The target was a PEP-CTERM protein-sorting domain-containing protein from an unclassified Sphingomonas.

Target sequence: MRITMKAAFAMAAIGLAPVSAEAATLMVGPLAAVGMGPQGTTGNSILTYAVGANAHITAVRHALTLTTVGYSWLNEQVVLFGNSEETRAAWTPGYELAEHGTMTYTGMTDLTAIGLDFFLLEDGLLKLEFTDIYNDGVEGRAFWQDVRLEITYDTGMARVPEPASWALMIVGIGAVGGAARYRRRPMRVTVG

Starting nanobody, numbered sequentially along the chain: QVQLVESGGGLVQAGDSLRLSCAASGRIFSYMKMGWFRQAPGKERERVASISPNGGYTDYADSVKGRFTISRDNAKRTLYLQMNTLKPEDTAVYYCAAWNLAGYDYWGQGTQVTVSS

The predicted pose of the binder on its target:
């Protein structure tokens, strides 16, 4: 029974070693999004992903291009992350630039290290909303392009294989281009 | 643009209470996790308390648990720290902070709290 012992040992080792419930990755994008105004403004891009009941969101790696025009500034464009009931984290990749323009942002954030980790609810839904927090619904002011996110989570449950995980993605994506916002700072001058 | 300004610090005696306030001047404030940090002379800055965007979740350093209470009023864009039963060890500059997921954060300039024995 050498093969049975090897198979049983490998199965046990794989089952224990994979602890496949420890960490998994949700791949978001590439996609485009728009922000039209504060949270809940009609036309904000909203993305909802079926990740898994009570999943623990622990890290985010990002790459994206953000374009703002007119009175919308890069530091006023915010992505809101949360569960189905409330926002748990705000994300402002253009934080340092109080001006309009086009910038590419890349980075990785360990949410647990900075206390922004959070749990999904029993419905297992991760919600993202793209906002332009000083815009009052004016179109054409902020465009998120080539958005790619790698969201790390731990479910404590069996891991969904990559193809299945991809197929579970729920898309509530706002349109590329055309969706626009306007702001109240006329002194801004396009430099780039 | 978010700007955080602390107030309510001062000189008090051990056992006294103080309430710190942090005024935020931006709409993003209501969406952010916020907290209080403190730094005593010659020490590293340490977390005192934190609160979720809607106020539903709070967390405290062990050294202040049961004595301090964090709260927020999003309509007034204000964060609070009620500090009861103050000890000389609580002497520090207290900072209001708000977190951005992308690794950027917002900080006030601080308010001094001095607790004499």

Every structure and binding outcome described here was predicted by computation, not measured.

The first mutant, Arg27→Val, altered a CDR1 residue that hydrogen-bonded to the backbone of the target's Ile133 and lay against its Tyr134. Carrying this substitution, the binder was impaired in predicted binding relative to the starting design, which remained the baseline. No reliable pose emerged, but valine's side chain could not have supplied the hydrogen bond.

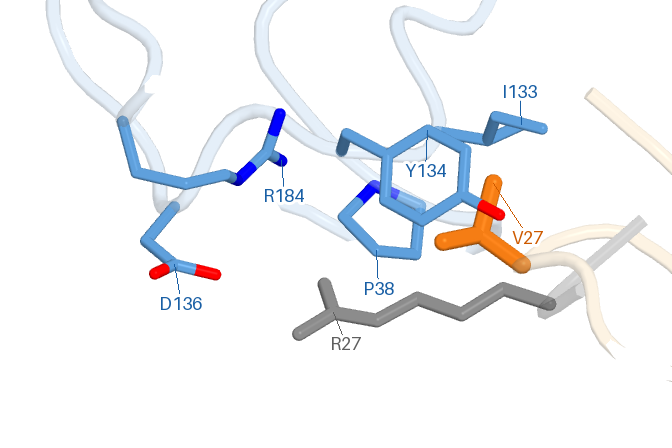
Arg27→Val near the target's Ile133 and Tyr134, with the old side chain gray, the new one orange and target residues blue. Here and below, any dashes link polar atoms that lie close in one sampled model; the description keeps to bonds found in a majority of the models.

The next mutant combined Arg27→Phe with Lys33→Arg in CDR1 and Gly103→Leu in CDR3. Lys33 had bonded to the backbone of the target's Gly115 and touched Leu116, whereas Gly103 had no steady partner. This form was predicted to perform worse than the baseline. Its placement was uncertain, and no single substitution could be blamed.

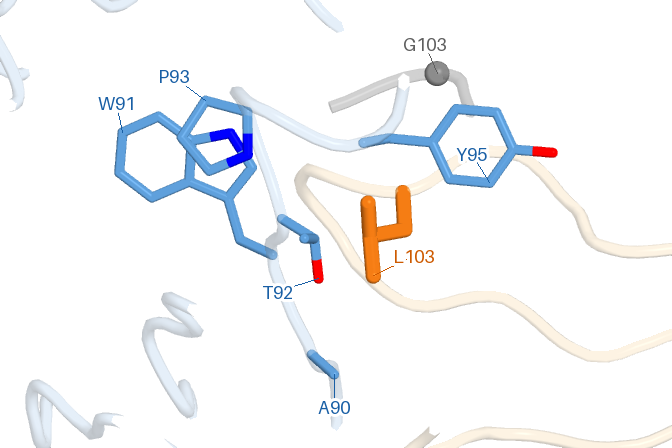
Gly103→Leu with the target's Trp91, Thr92 and Tyr95.

In CDR2, Pro53→Trp replaced a residue resting against the target's Arg88. After this substitution, the binder was expected to hold the target far more loosely than the baseline did. Without a dependable pose, one could only infer that the site suited a compact, rigid ring better than a bulky indole.

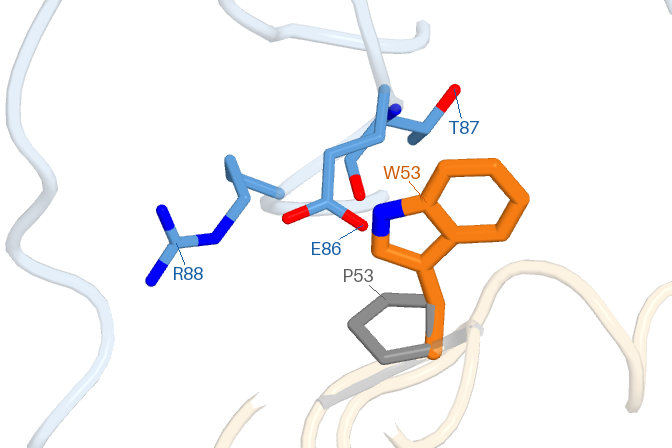
Pro53→Trp beside the target's Glu86, Thr87 and Arg88.

Ile28→Pro changed the CDR1 residue that met the target's Val78 and Ile133. The substitution strongly disfavored predicted binding, and the complex could not be modelled with confidence. Proline may have fitted this hydrophobic patch poorly or distorted the loop.

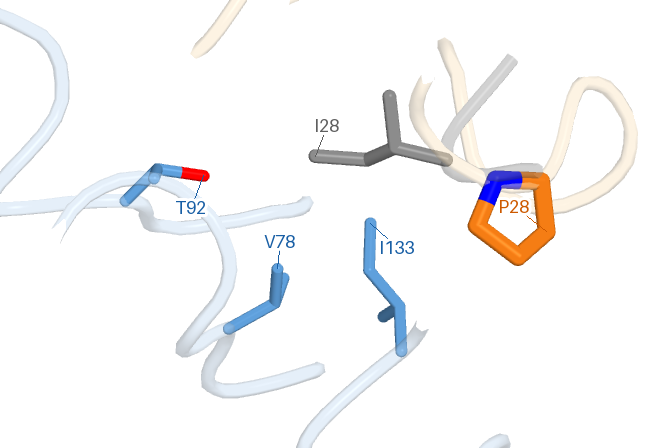
Ile28→Pro near the target's Val78 and Ile133.

Tyr104→Met exchanged a CDR3 side chain lying against the target's Tyr95. With methionine, the binder was greatly improved in predicted binding, and this mutant became the baseline. Met104 kept the Tyr95 contact, while the pose shifted and the binder's Asn54 lost its hydrogen bond to the target's Glu86. The contacts did not explain the gain, although a flexible side chain may have settled against Tyr95 more easily.

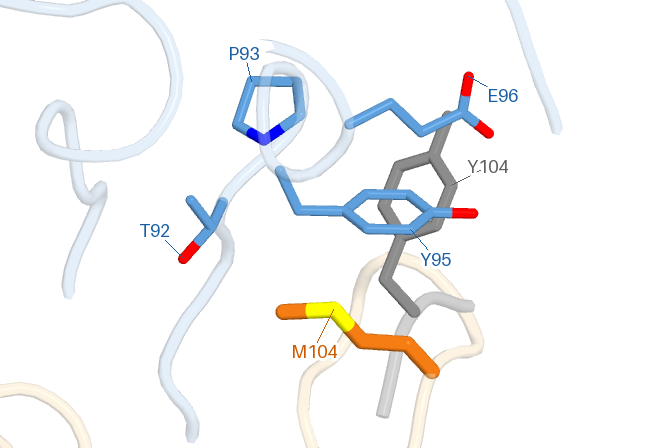
Tyr104→Met beside the target's Tyr95.

Asn100→Asp, also in CDR3, altered a residue that touched the target's Trp91 and Thr92 and hydrogen-bonded to both the backbone and side chain of the latter. The aspartate form was computed to perform better than the baseline and replaced it. In a shifted pose, Asp100 retained both bonds and lay against the target's Ala90 and Trp91. A carboxylate plausibly accepted those bonds more strongly than an amide.

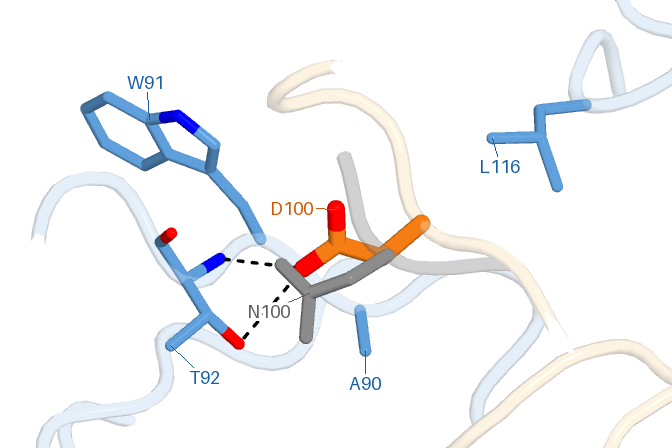
Asn100→Asp with the target's Ala90, Trp91 and Thr92.

Arg27→Ile, Ser52→Gly and Ala102→Ser were introduced together. Arg27 had bonded to the target's Ile133 and Tyr134, Ser52 in CDR2 had grazed Glu86 and Arg88, and Ala102 in CDR3 had touched Thr92 and Tyr95. The modelled binder held on far more loosely than the baseline. Ile27 still met Tyr134 but made neither bond, Gly52 had no steady contact, and Ser102 added a bond to the backbone of the target's Thr92. The effects were inseparable, though every mutant lacking Arg27 had fared worse.

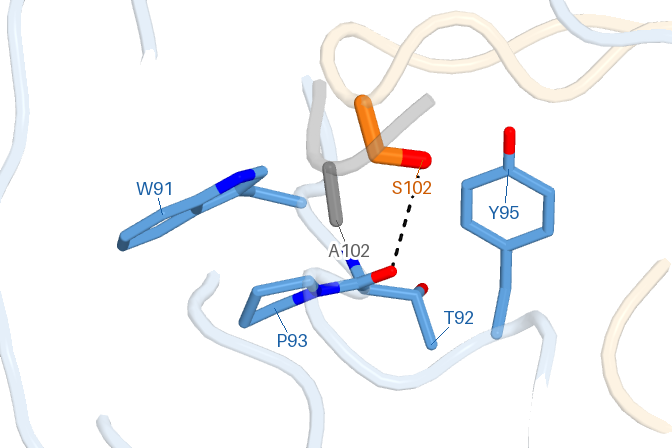
Ala102→Ser near the target's Thr92 and Tyr95.

Asn54→Asp placed a charge on a CDR2 residue touching the target's Glu86. Its influence on predicted binding was roughly neutral, and the baseline stood. Asp54 stayed against Glu86 and bonded to the backbone of the target's Thr87, while the binder's Tyr57 lost contact with Glu86. The new bond may have been offset by that loss or by repulsion between the carboxylates.

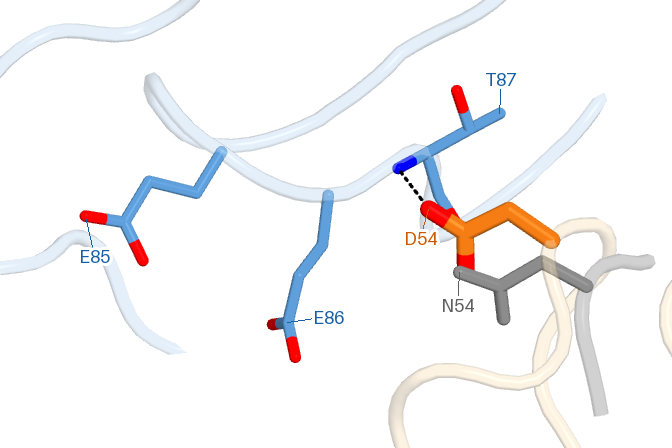
Asn54→Asp beside the target's Glu86 and Thr87.

Pro53→Trp was then made in the current baseline, where the proline contacted the target's Thr87 and Arg88. Carrying it, the binder was severely impaired in predicted binding. Trp53 bonded to the Thr87 backbone but left Arg88, and the shifted binder lost both the bond from its Arg27 to Ile133 and the contact of its Asn54 with Glu86. The larger ring apparently displaced its neighbors.

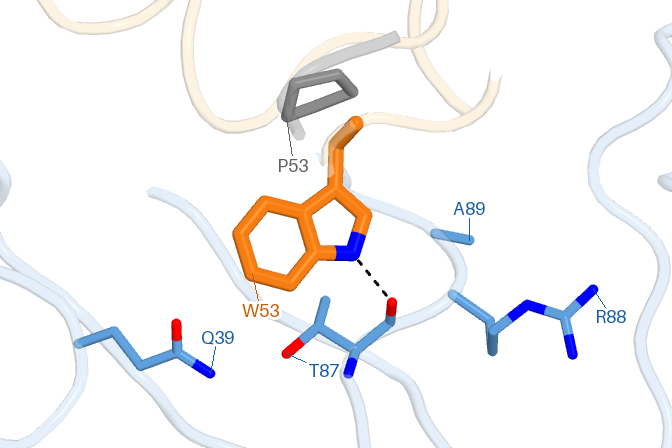
Pro53→Trp with the target's Thr87 and Arg88.

Lys33→Ile replaced the CDR1 side chain that bonded to the backbone of the target's Gly115 and touched Leu116. This form was predicted to perform far worse than the baseline. Ile33 preserved the Leu116 contact but not the bond, and the pose moved. Hydrophobic contact alone seemed insufficient where lysine could reach a backbone carbonyl.

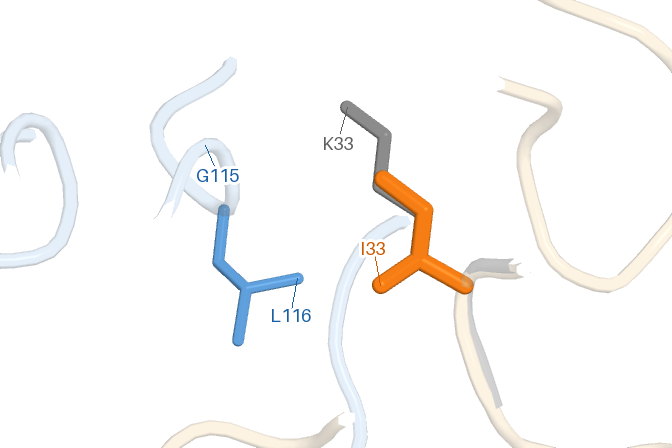
Lys33→Ile near the target's Gly115 and Leu116.

Tyr31→Phe removed the hydroxyl from a CDR1 ring lying against the target's Leu80 and Ile133. Afterwards, the binder was expected to grip much more loosely than the baseline. Phe31 kept both contacts in a shifted pose, leaving the loss unexplained. The hydroxyl had bonded to the backbone of the target's Gln39 in the starting design, but that bond was not seen in the baseline.

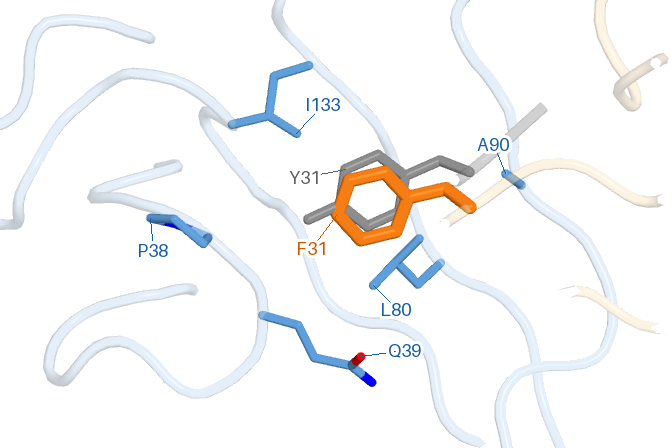
Tyr31→Phe among the target's Gln39, Leu80 and Ile133.

Another mutant joined Ile28→Leu with Ala97→Val and Ala102→Leu in CDR3. The original residues had, respectively, touched the target's Ile133, brushed Met5, and met Thr92 and Tyr95. Together the substitutions strongly disfavored predicted binding. No trustworthy pose was obtained, so crowding by the two enlarged side chains was only a possibility.

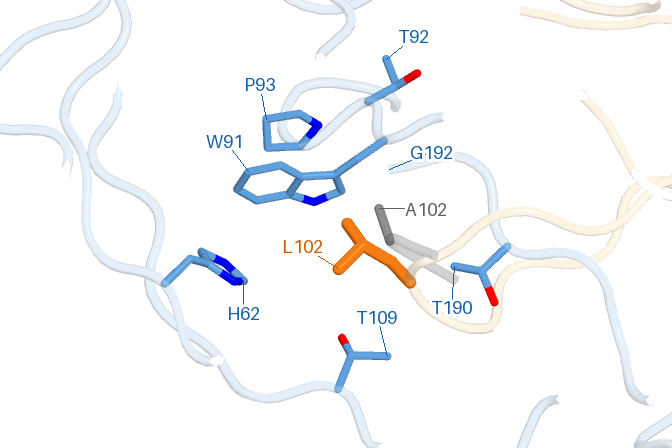
Ala102→Leu near the target's Trp91, Thr92 and Pro93.

Ile28→Phe was next combined with Ala97→Glu and Asp105→Phe. Ile28 had contacted the target's Ile133, while both CDR3 residues lay at the fringe of its Met5. With all three substitutions, the binder was greatly impaired in computed binding. The pose was unresolved, and their contributions could not be separated.

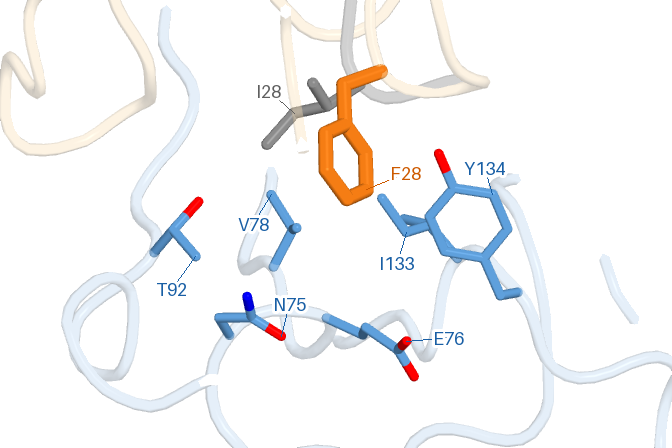
Ile28→Phe with the target's Val78, Ile133 and Tyr134.

Ile28→Asp, made alone, put an acid in place of that same hydrophobic neighbor of the target's Ile133. The aspartate form performed far worse than the baseline in the prediction, which again gave no reliable pose. Burying a charge was probably costly, but the results with proline, leucine and phenylalanine hinted that isoleucine's shape mattered too.

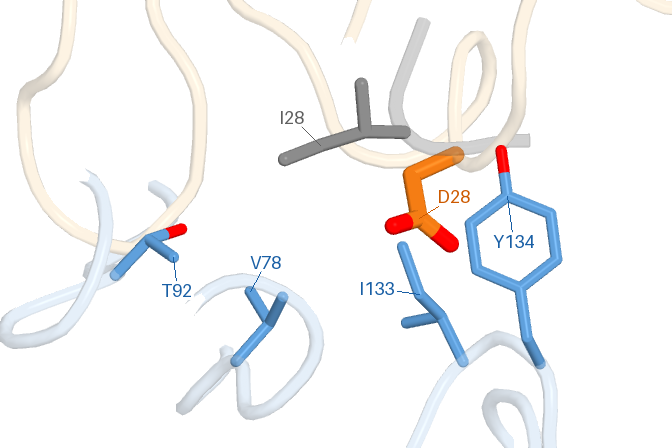
Ile28→Asp near the target's Val78 and Ile133.

Gly26→Leu added a side chain where CDR1 only skimmed the target's Tyr134. After this substitution, the binder's predicted hold was far looser than the baseline's. Leu26 found no steady partner, and the binder lost the bond from its Arg27 to Ile133 and the contact of its Ala102 with Thr92. Glycine may have allowed a backbone conformation that positioned Arg27.

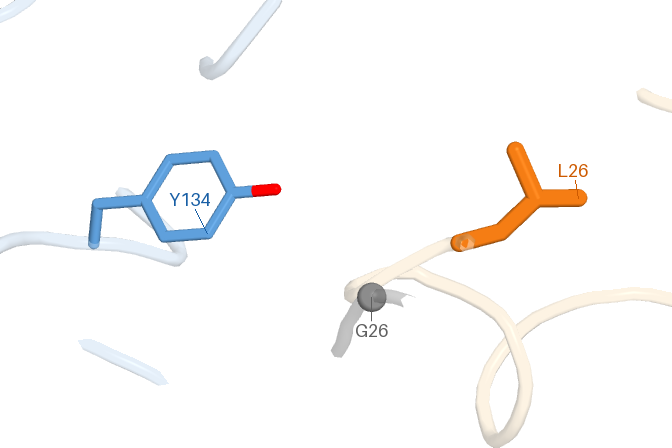
Gly26→Leu beside the target's Tyr134.

Gly56→Glu in CDR2 accompanied Ala98→Val and Leu101→Pro in CDR3. Gly56 had grazed the target's Glu86, and Ala98 had no regular contact. Leu101 had nestled among the target's Val60, Phe81, Trp91 and Leu111, its backbone bonding to Ala90 and Thr109. The combination strongly disfavored modelled binding and left the pose uncertain. Proline's lack of a backbone NH was a plausible cause, though it was not isolated here.

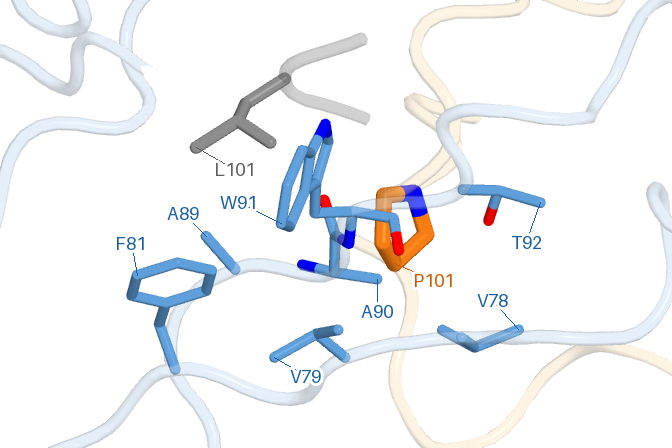
Leu101→Pro near the target's Phe81, Ala90 and Trp91.

Ala98→Ile, Leu101→Ile and Asp105→Glu together altered three CDR3 residues: one without a steady partner, one in that hydrophobic pocket, and one brushing the target's Met5. Carrying them, the binder was improved in predicted binding and became the baseline. Ile101 kept both backbone bonds and the contacts with Phe81, Trp91 and Leu111, exchanging Val60 for the target's Ala89, Ala90 and Thr109. Glu105 settled against Met5, while Ile98 had no steady contact. As the pose shifted, the binder's Met32, Ser52 and Trp99 gained interactions with the target's Ala90, Glu86 and Ile114, respectively. A closer overall fit seemed likely, but no one substitution could be credited.

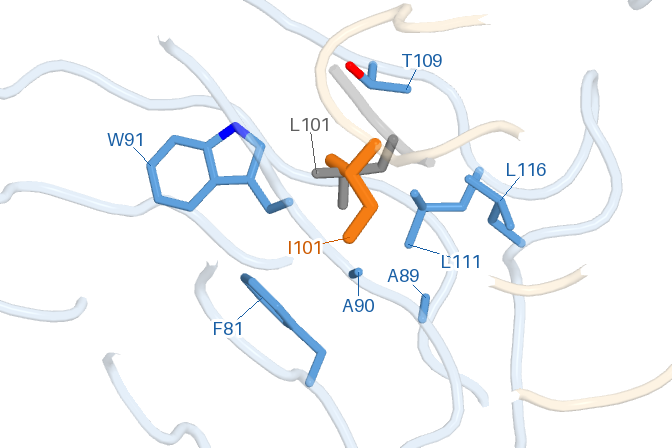
Leu101→Ile among the target's Phe81, Ala90, Trp91, Thr109 and Leu111.

Ile101→Pro replaced this pocket residue, whose backbone bonded to the target's Ala90 and Thr109. The proline form was predicted to perform far worse than the baseline and could not be placed confidently. Proline alone thus sufficed for a large loss, probably because it could neither donate a backbone hydrogen bond nor fill the pocket.

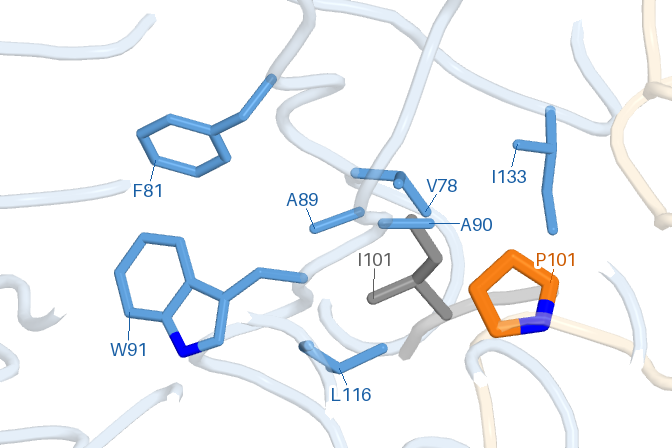
Ile101→Pro near the target's Phe81, Ala90 and Trp91.

The best design overall carried Ala98→Ile, Asn100→Asp, Leu101→Ile, Tyr104→Met and Asp105→Glu, all in CDR3. It had a confidently modelled interface and was predicted to bind far better than the starting nanobody.

Final sequence: QVQLVESGGGLVQAGDSLRLSCAASGRIFSYMKMGWFRQAPGKERERVASISPNGGYTDYADSVKGRFTISRDNAKRTLYLQMNTLKPEDTAVYYCAIWDIAGMEYWGQGTQVTVSS

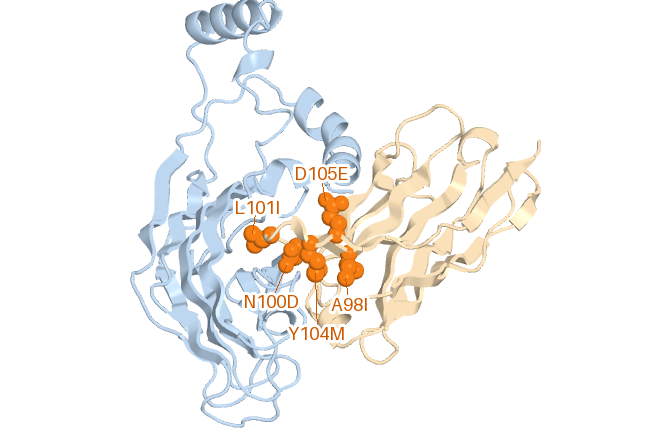
The final complex, with the target pale blue, the binder pale orange and side chains differing from the start as orange spheres.

For this target, the predictions favored a binder anchored by a branched aliphatic residue at position 101, seated against the target's Phe81, Trp91 and Leu111 with its backbone free to bond to Ala90. Beside it they preferred aspartate at 100, facing the target's Thr92, and methionine at 104, facing Tyr95. The binder's Trp99 and framework Phe37 covered the target's Met5 and Phe9 in the final model, but neither was varied. In CDR1, the predictions favored keeping Gly26, Ile28 and Tyr31, together with Arg27 and Lys33, whose long side chains donated hydrogen bonds to the target's backbone. In CDR2 they favored Pro53 and tolerated asparagine or aspartate at 54. They argued against proline at 28 or 101, an acid at 28, bulk at 26 or 53, and exchanging the hydrogen-bond donors at 27 and 33 for hydrophobic side chains.